Edits to a nanobody against a methyltransferase

The target was a methyltransferase from the Terrabacteria group, or possibly one domain of it.

Target sequence: MNNKVCVDLIVPSVEERYNVFIPVNKKTIEIIFLLNKAINDMTDGNFLISEHLSLINADTGAIYNVDNTFLENKILNGTKLILL

Starting nanobody, numbered sequentially along the chain: QVQLQESGGGLVQAGGSLRLSCKASGIIISGYYMTWYRQAPGKERELVALITAKGSTMTVDSVKGRFTISRDNVQNTVYLEMNNLKPEDTAVYYCNAKKHGRPIDYWGQGTQVTVSS

Computed backbone of the complex, before any changes:
Amino acid sequence: MNNKVCVDLIVPSVEERYNVFIPVNKKTIEIIFLLNKAINDMTDGNFLISEHLSLINADTGAIYNVDNTFLENKILNGTKLILL
Amino acid sequence: QVQLQESGGGLVQAGGSLRLSCKASGIIISGYYMTWYRQAPGKERELVALITAKGSTMTVDSVKGRFTISRDNVQNTVYLEMNNLKPEDTAVYYCNAKKHGRPIDYWGQGTQVTVSS
Repeated sequence: MNNKVCVDLIVPSVEERYNVFIPVNKKTIEIIFLLNKAINDMTDGNFLISEHLSLINADTGAIYNVDNTFLENKILNGTKLILL
Repeated sequence: QVQLQESGGGLVQAGGSLRLSCKASGIIISGYYMTWYRQAPGKERELVALITAKGSTMTVDSVKGRFTISRDNVQNTVYLEMNNLKPEDTAVYYCNAKKHGRPIDYWGQGTQVTVSS
């Protein structure tokens, strides 16, 4: 079983989309923290670090439980996600 | 004092249309992403549509082609146009205003949409 998934990440605050590889066994809250830092770096600081973000399924609108891992949230390769 | 006030909900037959409005006071929405969420009885709240401060829109795939979000910054109001409504669209619809990096977003009290067959 692959330990990572490739997801399509939509970030409305900077109006960008990214393809990112995410370890499936980390809690979603940890992934959001890592995405915060990565996007801040990629935008040269234009994306401000925020403790108030959610991860949302772009197909269904479901808001993911941050205490679940990506595996427990059933996030698969090719899933479209919104970081908001 | 910030208020978001939804209106335009009601009872409609399947296949029908409704237009929801969310009038804001106490904030100027032009700097905010405005979002519609919905929550059906016994279900968790889900995103329906968003519009960024620059006017870019996104709808979740489950309502794509049927729902359209728009904003009128002069009237300080955001809209959700809902067409070809289905019973599964029955929910309380909430307006939300969020600015990136702010600890508090603002919520309306919701407006009921009921779609009968």

All structures and outcomes came from computation, and none was measured by experiment.

1. According to the structural model, Leu50Arg/Thr52Tyr/Pro103Leu greatly decreased binding relative to the starting nanobody, which remained the working design. In CDR2, Leu50 had packed against target Pro12 and Leu84, while Thr52 touched target Pro12 and hydrogen-bonded to Glu15. In CDR3, Pro103 had rested on target His52. The variant could not be placed reliably, so its contacts were unknown. Charge and bulk may have suited the nonpolar patch poorly.

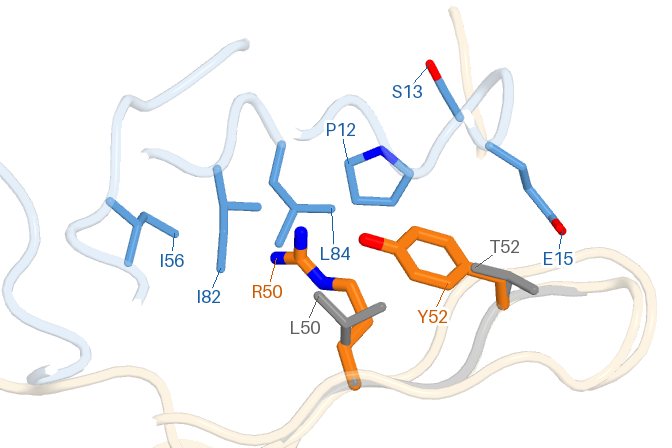
Thr52Tyr/Leu50Arg laid onto the earlier pose near target Pro12, Glu15 and Leu84, with old side chains gray, new ones orange and target residues blue. Throughout, dashed lines are the polar contacts of just the one model drawn; the discussion ignores those that don't recur across predictions.

2. With Tyr33Gly/Lys54Trp/His100Lys, the binder likely ranked alongside the working design, which was kept. Gly33 in CDR1 lost contact with target Ser13. Lys100 in CDR3 only grazed that serine and gave up target Phe47 and Leu48. Trp54 in CDR2 kept contact with target Glu15 and added Ser13, perhaps offsetting those losses.

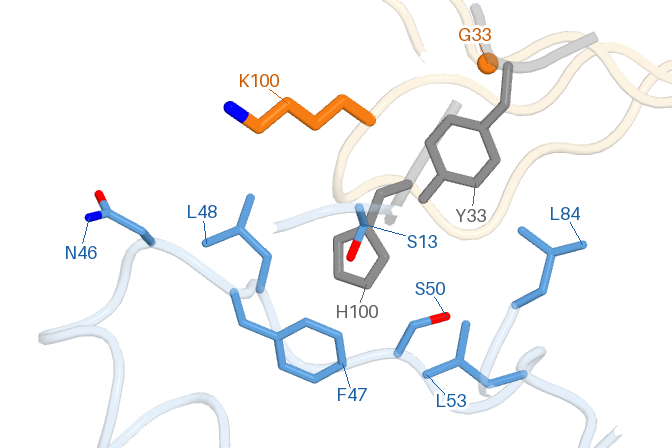
His100Lys/Tyr33Gly near target Ser13, Phe47 and Leu48.

3. Pro103Trp within CDR3 was predicted to disfavor binding and was dropped. Tryptophan lay against target His52 as proline had, and binder His100 gained contact with target Leu53. The contacts did not explain the decline.

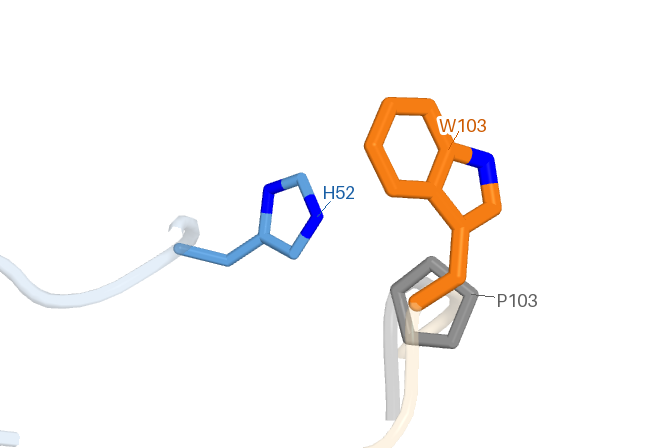
Pro103Trp beside target His52.

4. In the model, Leu50Phe/Lys54Gly/Pro103Ser decreased binding and was set aside. Phe50 kept target Pro12 but exchanged Leu84 for Ile82. Gly54, lacking a side chain, scarcely reached target Glu15, while Ser103 stayed against target His52. The cost could not be assigned to one edit.

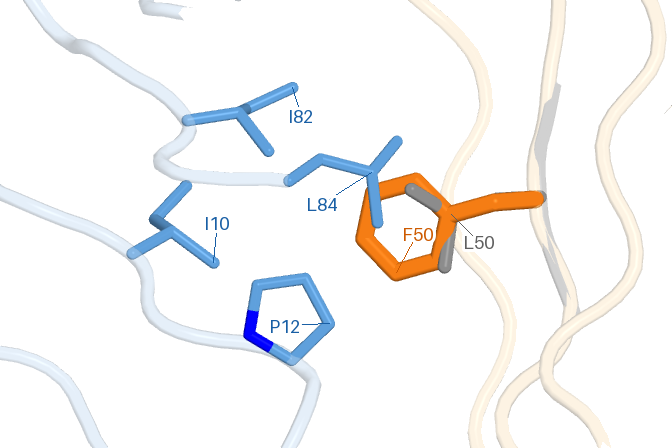
Leu50Phe among target Ile10, Pro12, Ile82 and Leu84.

5. With Ser56Thr, the binder likely ranked level with the working design, so serine stayed. Both residues offered a hydroxyl from CDR2 and hydrogen-bonded to target Glu15, and the extra methyl group appeared to add nothing.

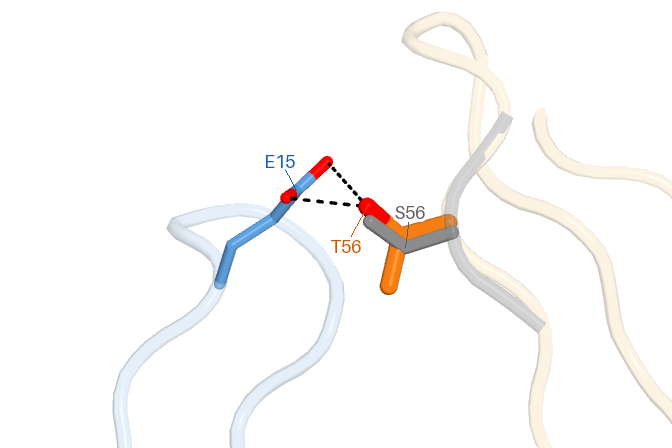
Ser56Thr beside target Glu15.

6. Leu50Pro within CDR2 was predicted to disfavor binding strongly and was discarded. Proline kept contact with target Leu84 but lost Pro12, and gains elsewhere did not compensate. Its short ring probably covered less of the nonpolar patch, and its lack of a backbone NH may have disturbed the binder's strand.

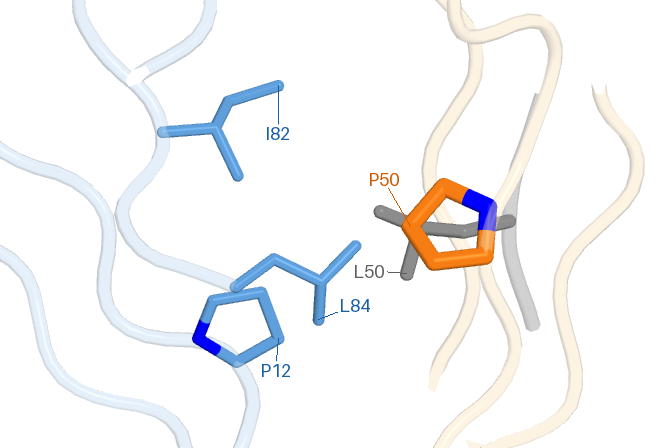
Leu50Pro near target Pro12, Ile82 and Leu84.

7. According to the model, Tyr33Trp/His100Leu/Gly101Arg/Pro103Met sharply decreased binding and was not kept. Trp33 extended from target Ser13 to Pro12 and Leu84, Arg101 reached target Leu48, and Met103 stayed on target His52. Leu100, however, lost histidine's contacts with target Ser13, Phe47 and Leu48. Hydrogen bonds from binder Thr52 to target Glu15 and from binder Lys98 to the target His52 backbone also disappeared. Together these losses may have outweighed the added packing.

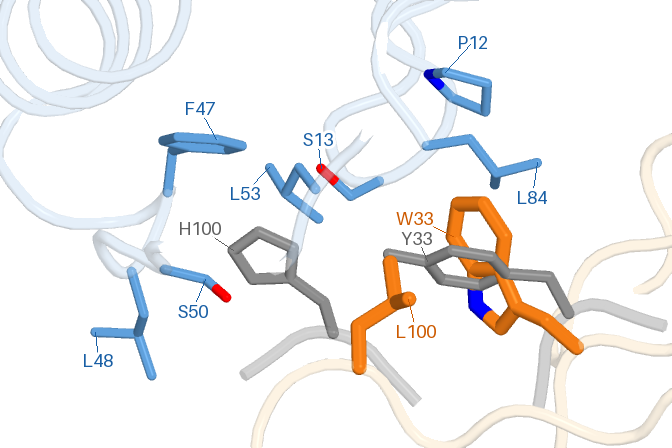
His100Leu/Tyr33Trp near target Pro12, Ser13, Phe47 and Leu48.

8. With Lys54Asp, the binder likely ranked alongside the working design, and lysine was retained. Packing against target Glu15 gave way to two negative charges lying close together. That would ordinarily be repulsive, but water may have screened the pair.

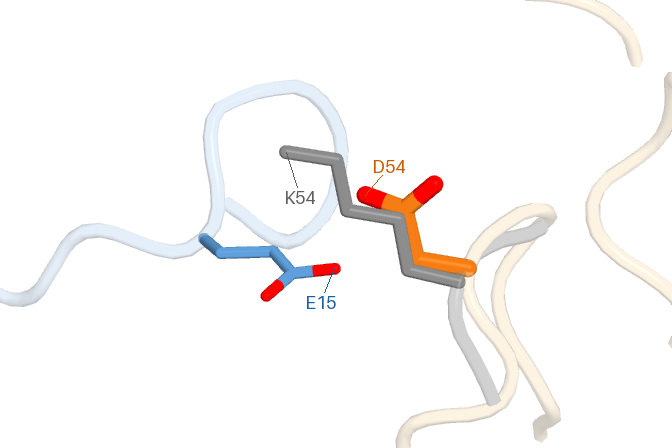
Lys54Asp beside target Glu15.

9. Pro103Thr within CDR3 disfavored modelled binding and was dropped. Threonine still lay against target His52, so the contacts offered no explanation. Proline may have helped shape this version of the loop.

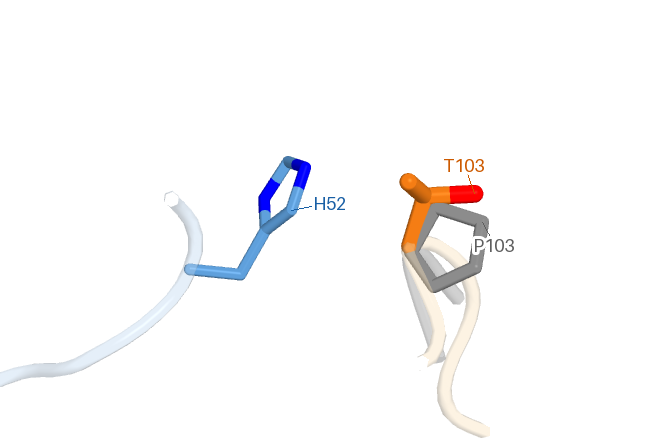
Pro103Thr beside target His52.

10. According to the structural model, Met58Ile increased binding, and it entered the working design. Methionine in CDR2 had packed against target Ile10 and Ile82, whereas isoleucine settled against target Pro12. As the only edit, it accounted for the gain, possibly because a stiffer, branched side chain fitted this nonpolar surface with less loss of freedom.

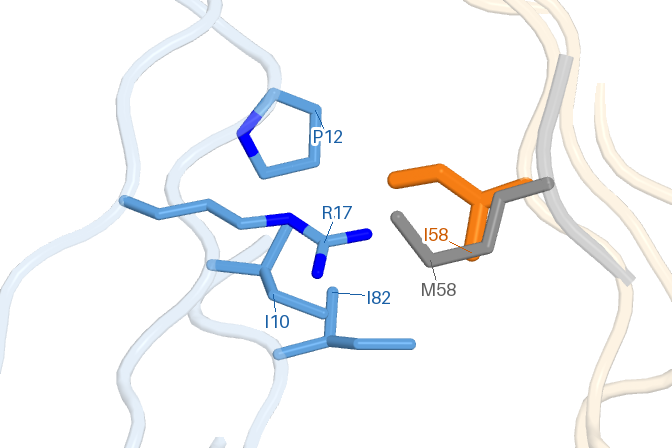
Met58Ile near target Ile10, Pro12 and Ile82.

11. With His100Gln, the binder likely ranked level with the new working design, which kept histidine. Glutamine reproduced the packing against target Ser13, Phe47 and Leu48 and the hydrogen bond to the Leu48 backbone. Its amide apparently stood in for histidine's polar ring.

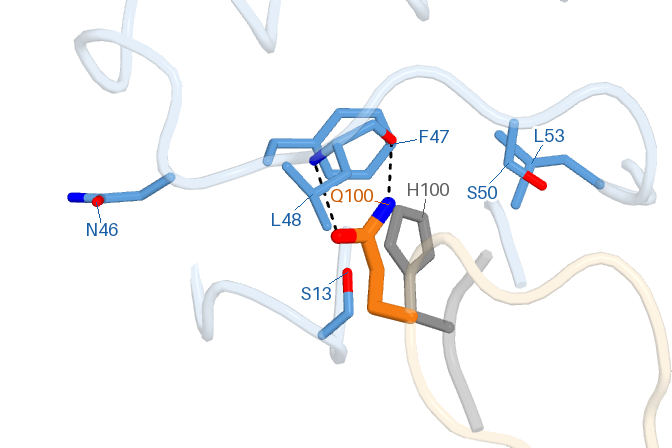
His100Gln near target Ser13, Phe47 and Leu48.

12. Tyr33Val/His100Gln/Pro103Leu within the binding loops was predicted to favor binding and was carried forward. In the working design, Tyr33 had touched target Pro12, Ser13 and Leu84. The smaller valine kept all three, though not the hydrogen bond to the Ser13 backbone. Gln100 preserved histidine's contacts, and Leu103 only brushed target His52. Binder Leu50 shifted from target Leu84 to Ile82, and target Glu15 traded its hydrogen bond with binder Ser56 for one with the Lys54 backbone. Since His100Gln alone had been neutral, the gain probably involved the other edits or the combination.

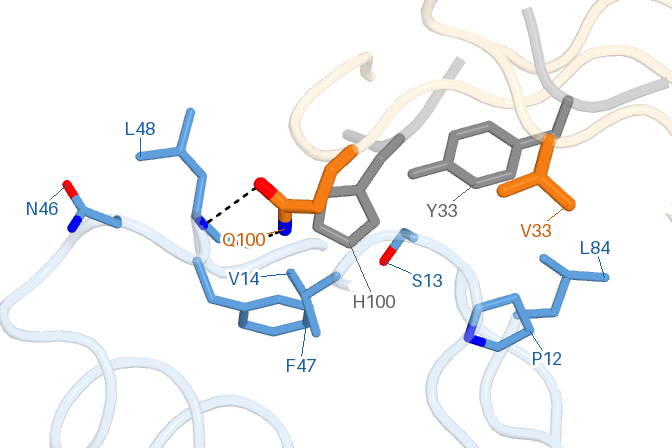
His100Gln/Tyr33Val near target Pro12, Ser13, Phe47, Leu48 and Leu84.

13. In the model, Tyr32Phe/Ser56Thr/Gly101Arg/Arg102Leu increased binding, and all four edits joined the working design. Position 32 made no lasting contact before or after, and position 56 stayed at the fringe of target Glu15. Gly101 had grazed target Leu48, whereas Arg101 lay against target Asn46. Position 102 moved its faint contact from target Ser50 to Leu48. Binder Leu103 now packed against that leucine, while Gln100 lost packing against it and target Ser13, and binder Lys98 lost its bond to target His52. A rearranged CDR3 plausibly supplied the gain, though no edit was isolated.

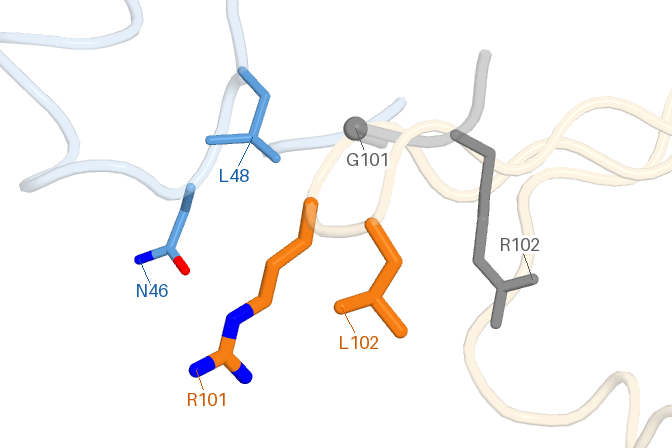
Gly101Arg/Arg102Leu near target Asn46 and Leu48.

14. With Thr56Ser, the binder likely ranked alongside the working design, so threonine stayed. Neither residue did more than graze target Glu15, and as in round 5, the methyl group seemed unimportant.

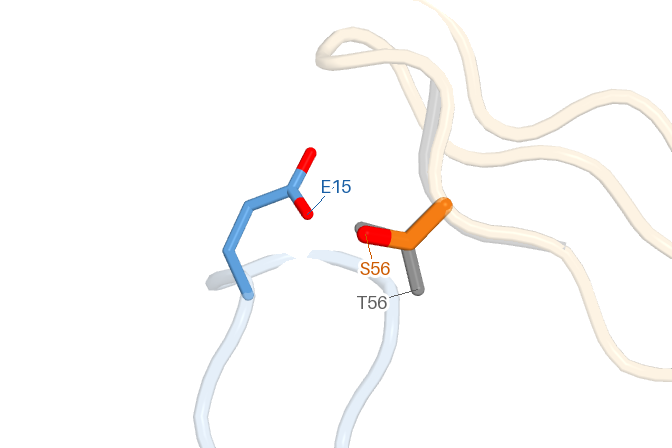
Thr56Ser beside target Glu15.

15. Lys54Arg/Ile58Pro/Leu103Ile within the binding region was predicted to disfavor binding and was set aside. Arg54 preserved the packing and backbone hydrogen bond with target Glu15, and Ile103 remained on target Leu48. Ile58 had by now been resting on target Ile10 and Ile82, and proline lost both. That loss was the likeliest cause, although Ile58Pro was not tried alone.

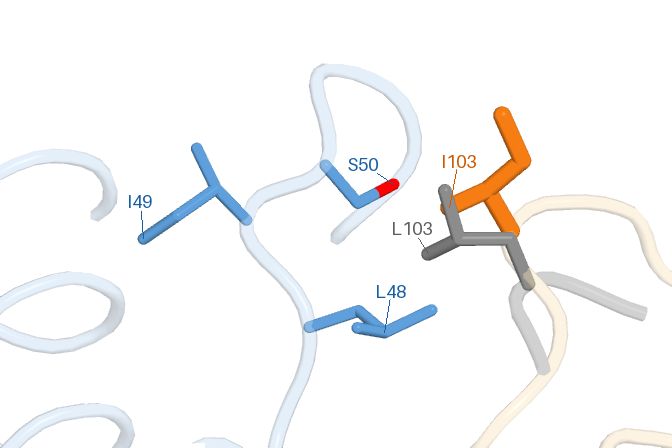
Leu103Ile near target Leu48, Ile49 and Ser50.

16. According to the model, Thr35Asp/Leu50Phe/Thr56Ser/Leu103Arg decreased binding and was not kept. Phe50 retained target Pro12 and Ile82, and Ser56 still only brushed target Glu15. Arg103 kept target Leu48 and added a hydrogen bond to the Ile49 backbone. Asp35 in CDR1, like threonine, scarcely met target Leu84, but a charge near that nonpolar residue may have been costly. Binder Val33 also lost target Ser13 and Leu84, and binder Ala53 lost its backbone bond to target Glu15.

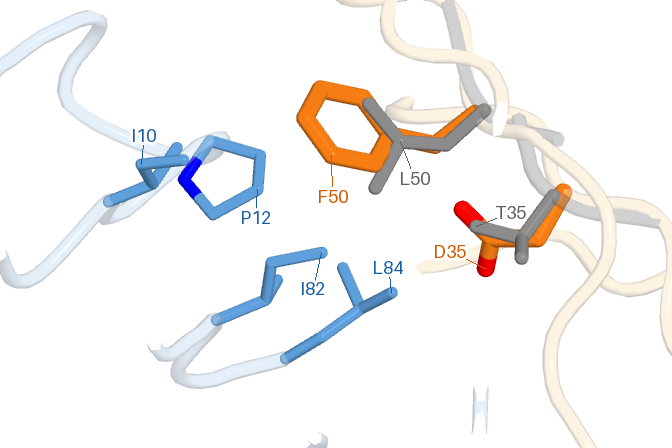
Leu50Phe/Thr35Asp near target Pro12, Ile82 and Leu84.

The best design came from round 13 and was predicted to bind far better than the start. It carried Tyr32Phe/Tyr33Val/Ser56Thr/Met58Ile/His100Gln/Gly101Arg/Arg102Leu/Pro103Leu, and its interface was modelled with confidence.

Final sequence: QVQLQESGGGLVQAGGSLRLSCKASGIIISGFVMTWYRQAPGKERELVALITAKGTTITVDSVKGRFTISRDNVQNTVYLEMNNLKPEDTAVYYCNAKKQRLLIDYWGQGTQVTVSS

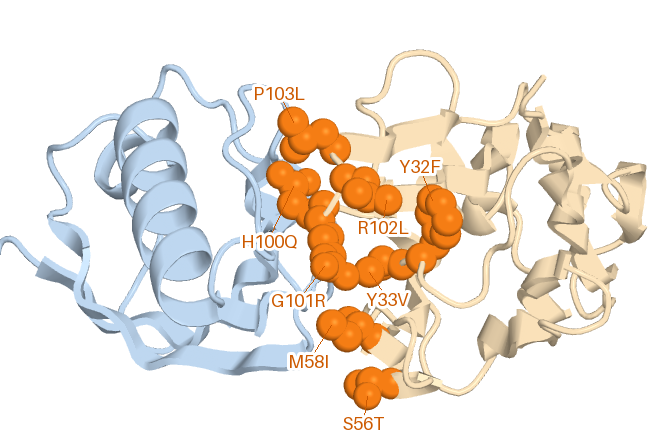
The final complex, with the target pale blue, the binder pale orange and side chains that differ from the start as orange spheres.

The predictions favored aliphatic side chains over the target's nonpolar patch of Ile10, Pro12, Ile82 and Leu84, supplied by binder Val33, Leu50 and Ile58. Only Ile58 was shown to help on its own. Target Glu15 took hydrogen bonds from binder Thr52 and the backbone at 53 and 54, while position 54 tolerated aspartate and position 56 took serine or threonine. In the unedited framework, Tyr37 met target Ile63, Leu47 met target Ile56 and Gly61, and Val60 and Asp61 met target Asp59.

In CDR3, the favored arrangement placed Lys98 on target Leu84, a hydrogen-bonding glutamine or histidine at 100 by target Phe47 and Leu48, Arg101 on target Asn46, and Leu103 on target Leu48. Position 103 appeared to depend on context: tryptophan or threonine alone fared worse than proline, and leucine was adopted only with other edits.

The predictions argued most clearly against proline at binder position 50. Less certainly, because the edits came in groups, they disfavored proline at 58, arginine or phenylalanine at 50, tyrosine at 52, aspartate at 35 and leucine at 100.